# Shaping a minibinder against a DUF86 protein

The target is a bacterial DUF86 domain-containing protein: MNIKLVGSYYTKIVKSLKYLNYTYQRVLQLPVDPTQMSDPEKEVWDGFVTRFARSSDLFLSKFVKAYVRADDPAFDGSFRDHLNRAEKLRLIDSVDPWLEIRELRNVLVHEYSDSDLKNIFEKMIRYTPMVLDLEKRLAHASQGF

The starting binder has 69 residues: NDDDDDDDDPLVRLVEAAYSKIEELIEAGNVEGARQLVEDFPRQHPDQPGIAQFIQNFFLVILKRHAQQ

Here is the predicted structure of the unmutated complex.
């Protein structure tokens, strides 16, 4: 695996995290309950959800895959296999939070009740600090190459 | 094609150009030119310490592979 590819995805993640952090700071000032949102507030939340999904997908679908294969070019496996290996390599502390983060993006493709959306939004708010921490965590991990 | 839109970002293009130039310089035997590029990056972009770290690590990997040829 080309180490250049890992670095390329890191740069894209850094860029995406700036957009995520901007929208994160805005939604922290807004209702989390969709029934209490104005139309402009819903637009801000849509932007945050999109940036959360983009940043987490860049990490989970692109960076992790490239990183694991840079360590072991013969590696092949499922999405969970890649996360298990990332945990072993200390790229992440635990697999389960990242599996839940991956599931949260389903909000983009499925219909949910307002009650279910509120729960999803609350979880996204709670997980965003961990996603934002990737900037520092992944730079630290690069020292082991 | 969302990845193509990210590739047009000025920072992404700048960093991709840096990686390509490091490869070119080392392949041509100009290790000091590559080292200077790597050392210049954090001075020119002090707000991007993580990217600077990745560029430095890339340089060291490519240099090691070149030395083994």
């Amino acid at each position: 695996m080309n180490i250049k590819l890992v670095g390329s995805y890191y740069t894209k993640i850094v860029k995406s995290l700036k957009y995520l952090n901007y929208t994160y700071q805005r939604v922290l000032q807004l209702p989390v309950d969709p029934t209490q949102m104005s139309d402009p507030e819903k637009e801000v939340w849509d932007g945050f959800v999109t940036r959360f999904a983009r940043s987490s997908d860049l990490f989970l679908s692109k960076f992790v895959k490239a990183y694991v294969r840079a360590d072991d070019p013969a590696f092949d496996g499922s999405f969970r296999d890649h996360l298990n290996r990332a945990e072993k390599l200390r790229l992440i502390d635990s697999v389960d939070p990242w599996l839940e983060i991956r599931e949260l993006r389903n909000v983009l493709v499925h219909e949910y009740s307002d009650s279910d959306l509120k729960n999803i939004f609350e979880k996204m708010i709670r997980y965003t600090p961990m996603v934002l921490d990737l900037e520092k965590r992944l730079a630290h991990a690069s020292q082991g190459f | 094609n969302d990845d193509d839109d990210d590739d047009d970002d000025p920072l992404v293009r700048l960093v991709e150009a840096a990686y390509s130039k490091i490869e070119e310089l080392i392949e041509a035997g100009n290790v000091e030119g590559a080292r200077q590029l790597v050392e210049d990056f954090p001075r020119q972009h002090p707000d991007q310490p993580g990217i600077a770290q990745f560029i430095q690590n890339f340089f060291l990997v490519i240099l090691k592979r070149h030395a083994q040829q």

The site joins the target's N-terminal helix to its C-terminal end. The binder's acidic opening loop meets target K12, K15 and R54, while its helix 1 runs along target K4 to K12. From helix 3, binder I51, F54, F58 and V61 cover a largely nonpolar surface that includes target I3, V6, G7 and Y10.

All structures and binding changes here are computed predictions, not observations. Each design is compared with the parent sequence, the best one so far.

## Helix 3 and its neighbours

Problem: Should I51L/Q53L bind the target worse than the parent sequence?

Solution: Yes, it is predicted to bind worse. Binder L51 keeps isoleucine's contacts with target Y10 and T11. Binder L53 rests on target A139 and H140, giving up glutamine's hydrogen bond to target Q143. That lost bond may matter, but neither replacement is tested alone.

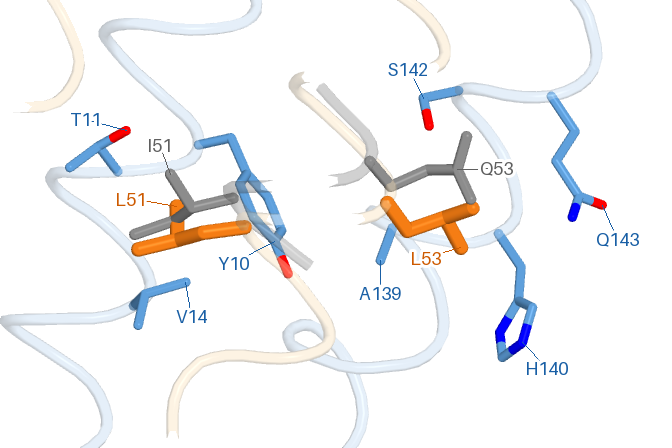
I51L/Q53L near target Y10, T11, A139, H140 and Q143, with old side chains gray, new ones orange and target residues blue. These views use one predicted model apiece and draw its polar contacts as dashes; a bond that most other predictions lack is treated as absent in the text.

Problem: What is the verdict on D5A/V61F?

Solution: Favorable: modelled binding is stronger, and both replacements enter the parent sequence. Binder V61 touches target I3, whereas the larger F61 also reaches target M1. Binder position 5 has no lasting contact either way, so the ring is the likelier contributor. The gain comes despite binder S20 losing its hydrogen bond to target K4.

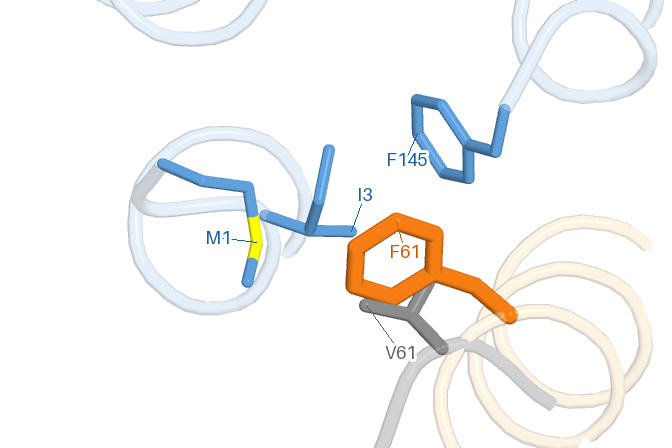
V61F beside target M1, I3 and F145.

Problem: What follows from E16D/F58Y/F61I?

Solution: Decline, and the predicted drop is large. Binder D16 still hydrogen-bonds to target S8, and binder Y58 still lies against target I3 and K4. Binder I61, however, leaves target M1 and I3 for F145. Uncovering that nonpolar patch is a plausible cost, though the other replacements may share the blame.

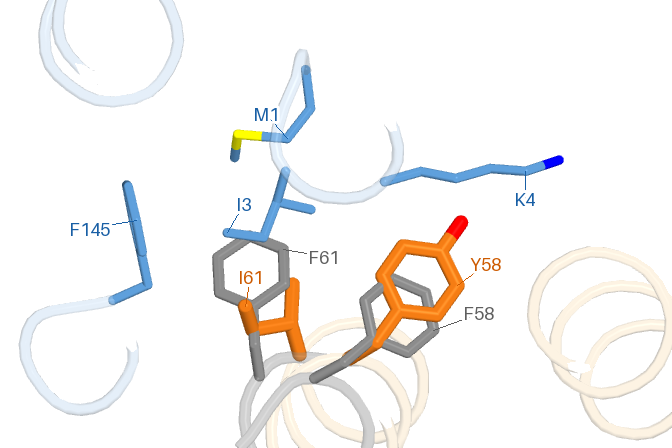
F58Y/F61I with target M1, I3, K4 and F145.

Problem: If we make L11I/N57R/F58M, does binding suffer?

Solution: Yes, heavily, in the prediction. Binder I11 settles against target T11 and binder R57 against target S142 and Q143, where the old residues make only glancing contact. Binder M58 keeps target I3 but exchanges K4 for V6, S142 and F145. Losses elsewhere may outweigh these gains, including binder E23's salt bridge to target K4 and binder V15's contact with target T11.

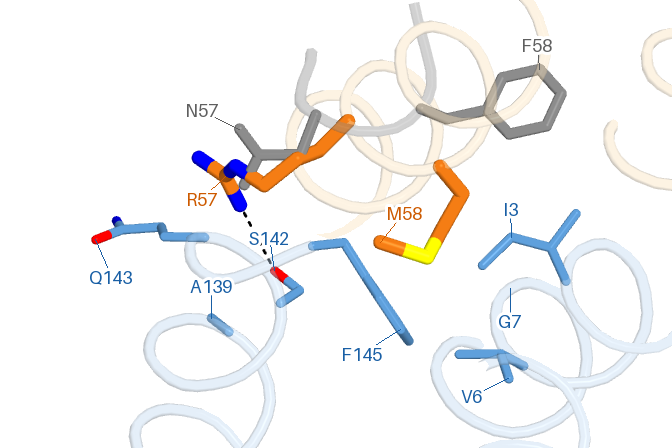
N57R/F58M among target I3, V6, S142, Q143 and F145.

## Around target G7, Y10 and T11

Problem: Does V15T/I51Y help or hurt?

Solution: It hurts predicted binding greatly. In the parent sequence, binder V15 touches target T11, and binder I51 fits against target Y10, T11 and V14. The design cannot be placed reliably, so its contacts are unknown. Threonine adds polarity and tyrosine adds bulk, either of which might disturb this close packing.

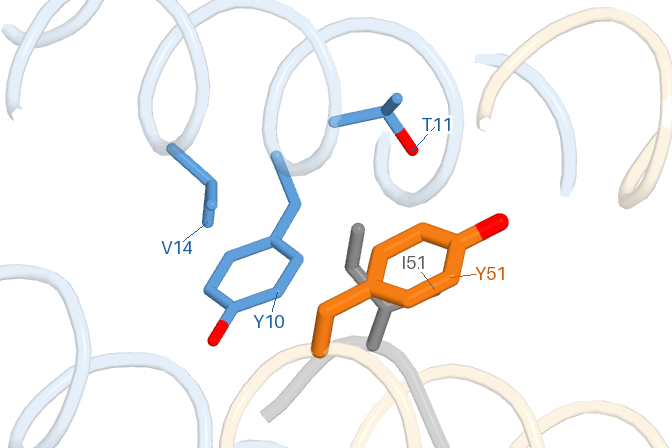
I51Y with target Y10, T11 and V14.

Problem: Does D7E/D9Q/F54L bind more tightly or more loosely?

Solution: Far more loosely, by prediction, and no dependable arrangement emerges. Binder D7 only grazes target K12, but binder D9 forms a salt bridge with target K15 that neutral glutamine cannot make. Binder F54 nestles among target V6, G7, Y10, F63, L138 and S142. Glycine leaves room on a helix surface for a broad ring, and leucine may fill that room poorly.

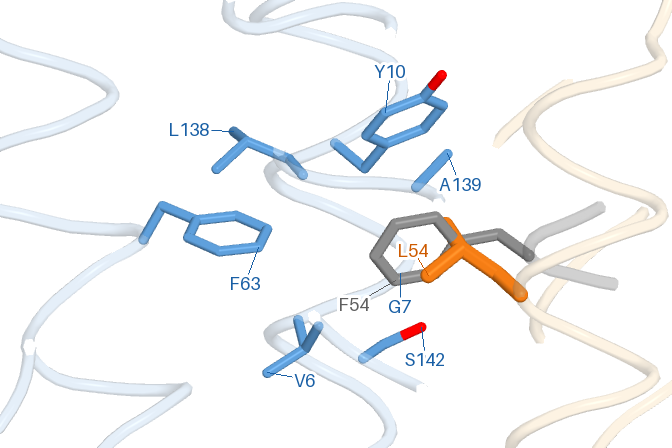
F54L amid target V6, G7, Y10, F63 and L138.

Problem: Should we expect L11F/Y19F/N57Y to bind worse than the parent sequence?

Solution: Yes, it is computed to be much worse. Binder F11 gains firmer contact with target T11, binder F19 stays on target K4 and G7, and binder Y57 hydrogen-bonds to target Q143. Binder F61 does lose target M1, but the contacts do not readily explain so large a fall.

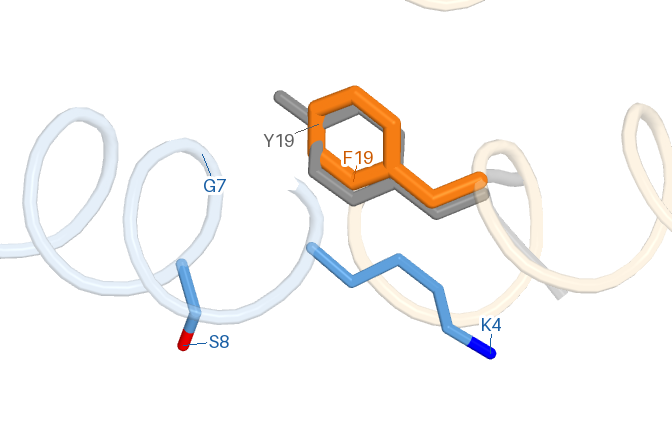
Y19F next to target K4, G7 and S8.

Problem: How should we judge I51A/F54M/N57M?

Solution: Unfavorably: predicted binding is far weaker, with no trustworthy placement. Binder N57 only brushes the target in the parent sequence, whereas binder I51 and F54 both press against target Y10. Shrinking one to alanine and swapping the other's rigid ring for a flexible chain probably undermines the central packing.

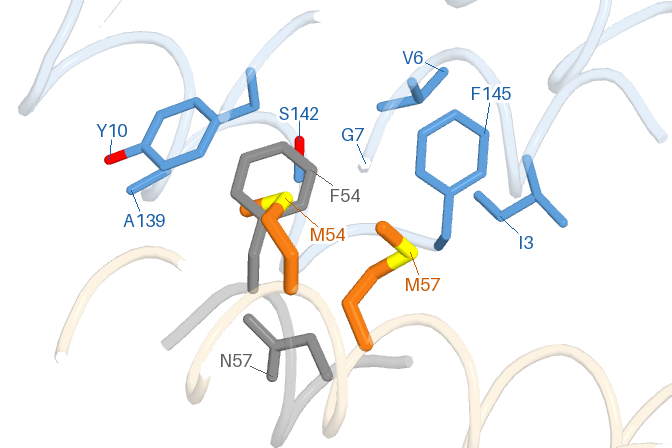
F54M/N57M near target V6, G7, Y10, S142 and F145.

Problem: Which word describes the effect of E16L/I51L?

Solution: Decline, in computed binding. Binder L16 touches target S8 but cannot keep glutamate's hydrogen bond to it. Binder L51 holds target Y10 and T11 while losing V14, and binder F54 loses target F63 and L138. In this parent sequence, the pair seems to loosen the fit without enough compensation.

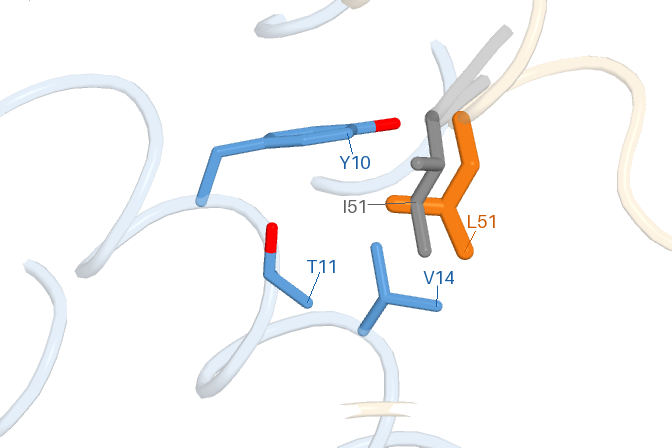
I51L against target Y10, T11 and V14.

## The opening loop and the ends of helix 3

Problem: Would binding suffer with D6A/G50R?

Solution: Yes, it is expected to suffer badly, and the binder's position becomes uncertain. Alanine cannot keep binder D6's salt bridge to target R54. Binder G50 sits just within reach of target Y10 and A139, where a long, positive arginine might be crowded or repelled by nearby target K136.

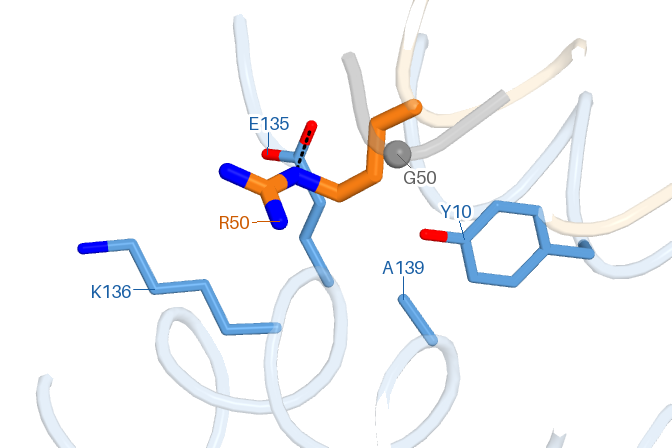
G50R beside target Y10, E135, K136 and A139.

Problem: Is D6Y/G50D/I62L a help or a hindrance?

Solution: A help to predicted binding, and all three replacements are carried forward. Binder Y6 trades a salt bridge with target R54 for packing against target K12, K15, S16, Y19, R54 and L58. Lysine and arginine have long hydrocarbon stems, so even a positive patch can cradle a ring.

Binder D50 adds a salt bridge to target K136, although it lies near the like charge of target E135. Binder position 62 makes no lasting contact before or after. Positions 6 and 50 therefore look responsible, in unknown shares.

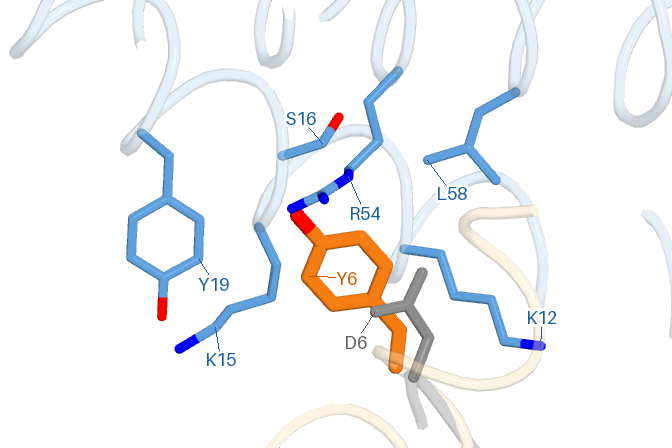
D6Y among target K12, K15, S16, Y19, R54 and L58.

Problem: Does I51V/F61Y/K64Y tighten or loosen the binder's hold?

Solution: It loosens the modelled hold sharply. The smaller binder V51 keeps target V14 but loses Y10, and binder Y61 keeps target I3 and F145 but loses M1. Binder Y64 lacks even lysine's faint contact with target F145. Thinner packing at both ends of this stretch may explain the result.

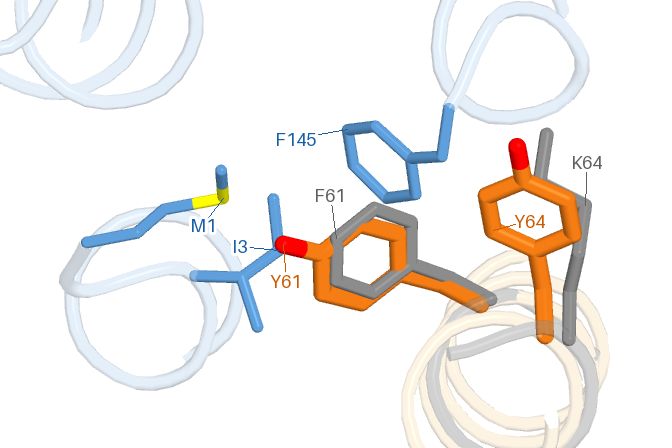
F61Y/K64Y with target M1, I3 and F145.

Problem: Should E16L/Q48E/I51L bind worse than the parent sequence?

Solution: No, it is predicted to bind better, and it becomes the parent sequence. Binder E48 forms a salt bridge with target K18, which glutamine only skims, though it also approaches the negative target E135. Binder L16 gives up a hydrogen bond to target S8 but lies against both S8 and T11. Binder L51 adds target T11 to Y10 and V14.

Recall that E16L/I51L loses ground in an earlier parent sequence. The new salt bridge is an attractive explanation for the reversal, but D6Y/G50D/I62L is now present too, so Q48E is not isolated.

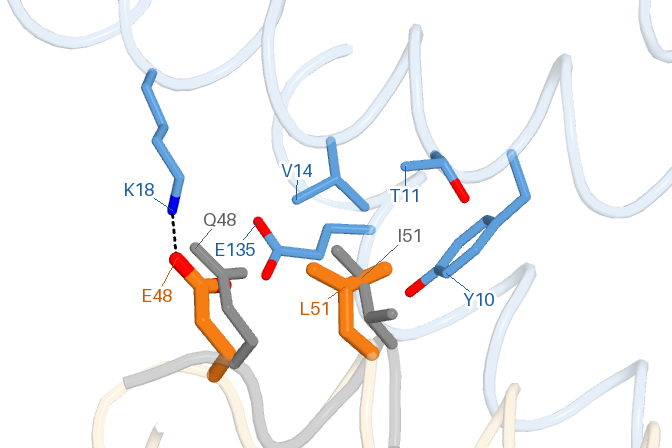
Q48E/I51L near target Y10, T11, V14, K18 and E135.

## The nonpolar face and its borders

Problem: What is the verdict on F54I/F61W/K64R?

Solution: Strongly unfavorable in the prediction, with the binder docked differently. Binder I54 leaves the hollow around target G7 and hardly reaches target L108. Binder W61 moves from target M1, I3 and F145 to Y19, T23 and R51. Binder R64 pairs with target E43 instead of the F145 backbone. Reshaping both aromatic anchors plausibly spoils the original fit.

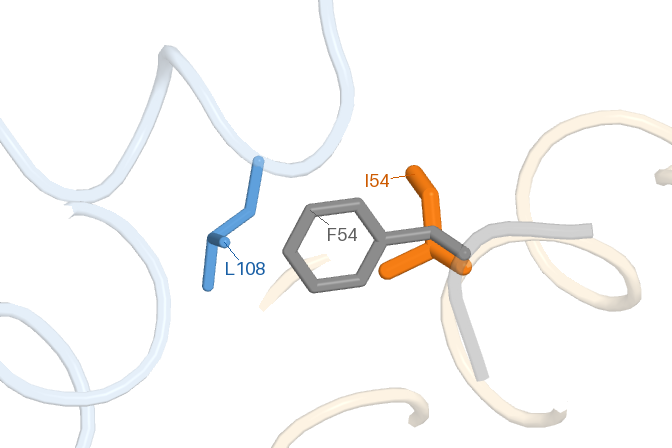
F54I with target L108, the old binder overlaid on the new pose.

Problem: What is the consequence of D9T/L51H?

Solution: Decline, a steep one as computed, and the complex has no reliable geometry. Threonine removes the charge that pairs binder D9 with target K15. Histidine puts a polar ring where binder L51 meets target Y10, T11 and V14. Either could be costly.

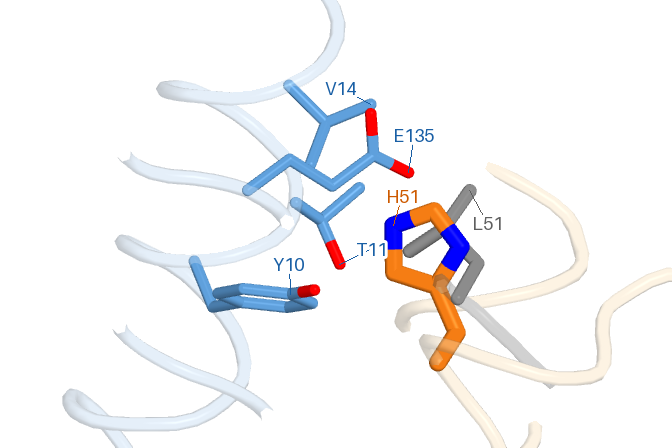
L51H beside target Y10, T11, V14 and E135.

Problem: If we make L16F/S20G/F61K, does binding suffer?

Solution: Yes, predicted binding falls a long way, and the binder shifts. Binder F16 leaves target S8 and T11 for a patch including A53, D57 and L108. Binder position 20 swaps a faint contact with target K4 for one with R54. Binder K61 abandons target M1, I3 and F145 to pair with D46. A charge may suit the old patch poorly, and glycine may weaken helix 1.

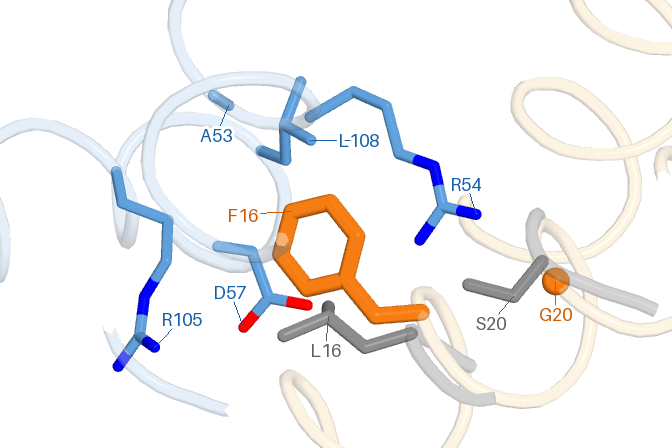
L16F/S20G near target A53, R54, D57, R105 and L108, the old binder overlaid on the new pose.

Problem: Does Y6K/D9E/F61Y hurt or help?

Solution: It hurts modelled binding severely, leaving the new contacts uncertain. Lysine would bring a positive charge to where binder Y6 lies among target K12, K15 and R54, so repulsion is a reasonable suspicion. The other replacements could also disturb binder D9's salt bridge and binder F61's packing.

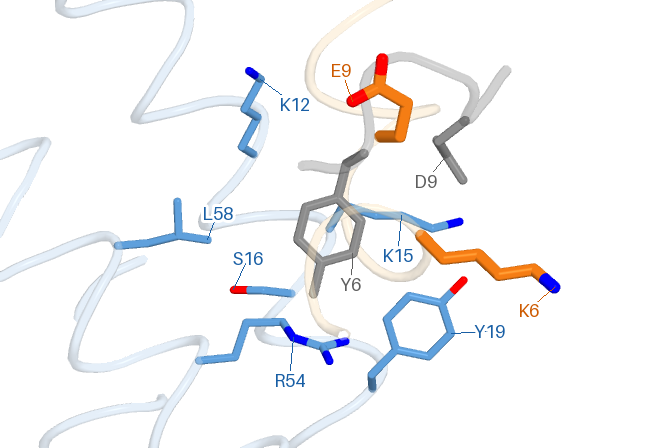
Y6K/D9E with target K12, K15, Y19 and R54, the variant overlaid on the earlier design's pose.

Problem: Does Q53L/F61H bind more tightly or more loosely?

Solution: Neither: predicted binding is about equal, and the parent sequence stays. Binder L53 keeps target A139 and adds H140. Binder H61 preserves phenylalanine's contacts with target M1, I3 and F145, suggesting that another compact ring can serve here, although opposing effects of the two replacements could cancel.

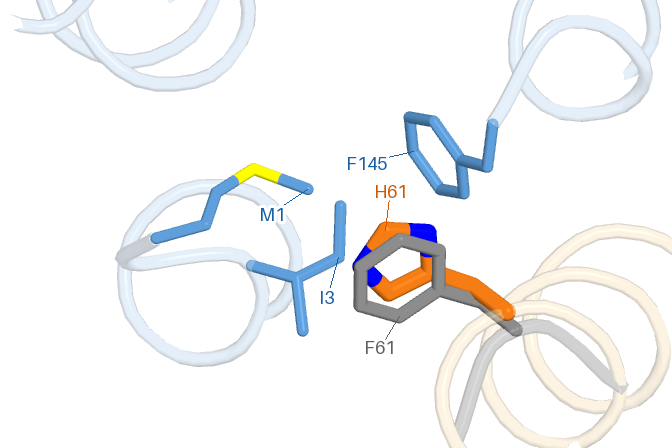
F61H against target M1, I3 and F145.

## The whole interface

The best design carries D5A/D6Y/E16L/Q48E/G50D/I51L/V61F/I62L. It is predicted to bind far better than the starting binder, with a confidently modelled interface.

Its sequence is: NDDDAYDDDPLVRLVLAAYSKIEELIEAGNVEGARQLVEDFPRQHPDEPDLAQFIQNFFLFLLKRHAQQ

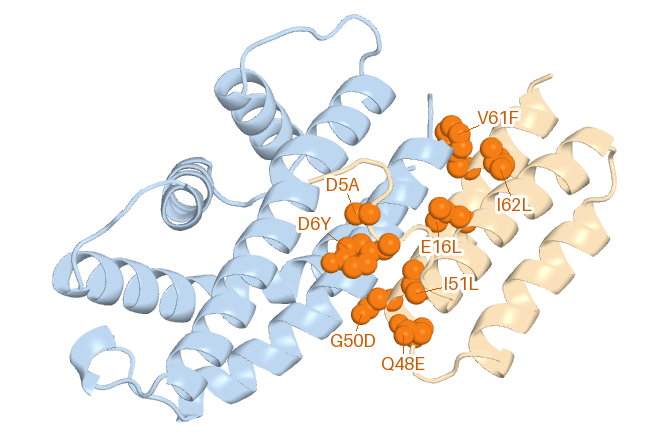
The final complex, with the target pale blue, the binder pale orange and side chains that differ from the start as orange spheres.

What, then, does this target want? The predictions favor a nonpolar centre on helix 3: phenylalanine at binder position 54 over target G7 and Y10, leucine or isoleucine at binder position 51 beside target Y10 and V14, and binder F58 on target I3 and K4. At binder position 61 they favor a ring that reaches target M1 and I3, with phenylalanine retained and histidine apparently tolerated. Binder V15, L16 and Y19 complete this face around target T11.

Around that centre, they favor tyrosine at binder position 6, lying among the target's lysine and arginine stems, and acidic side chains facing its lysines. Binder D9, E23, E48 and D50 pair with target K15, K4, K18 and K136, respectively.

The predictions disfavor designs that replace binder F54 or F58, put small or aromatic residues at binder position 51, or bring positive charge to binder positions 6, 50 or 61. Designs with isoleucine, tyrosine or tryptophan at binder position 61 also fare poorly. Because every design combines replacements, each of these preferences remains an inference.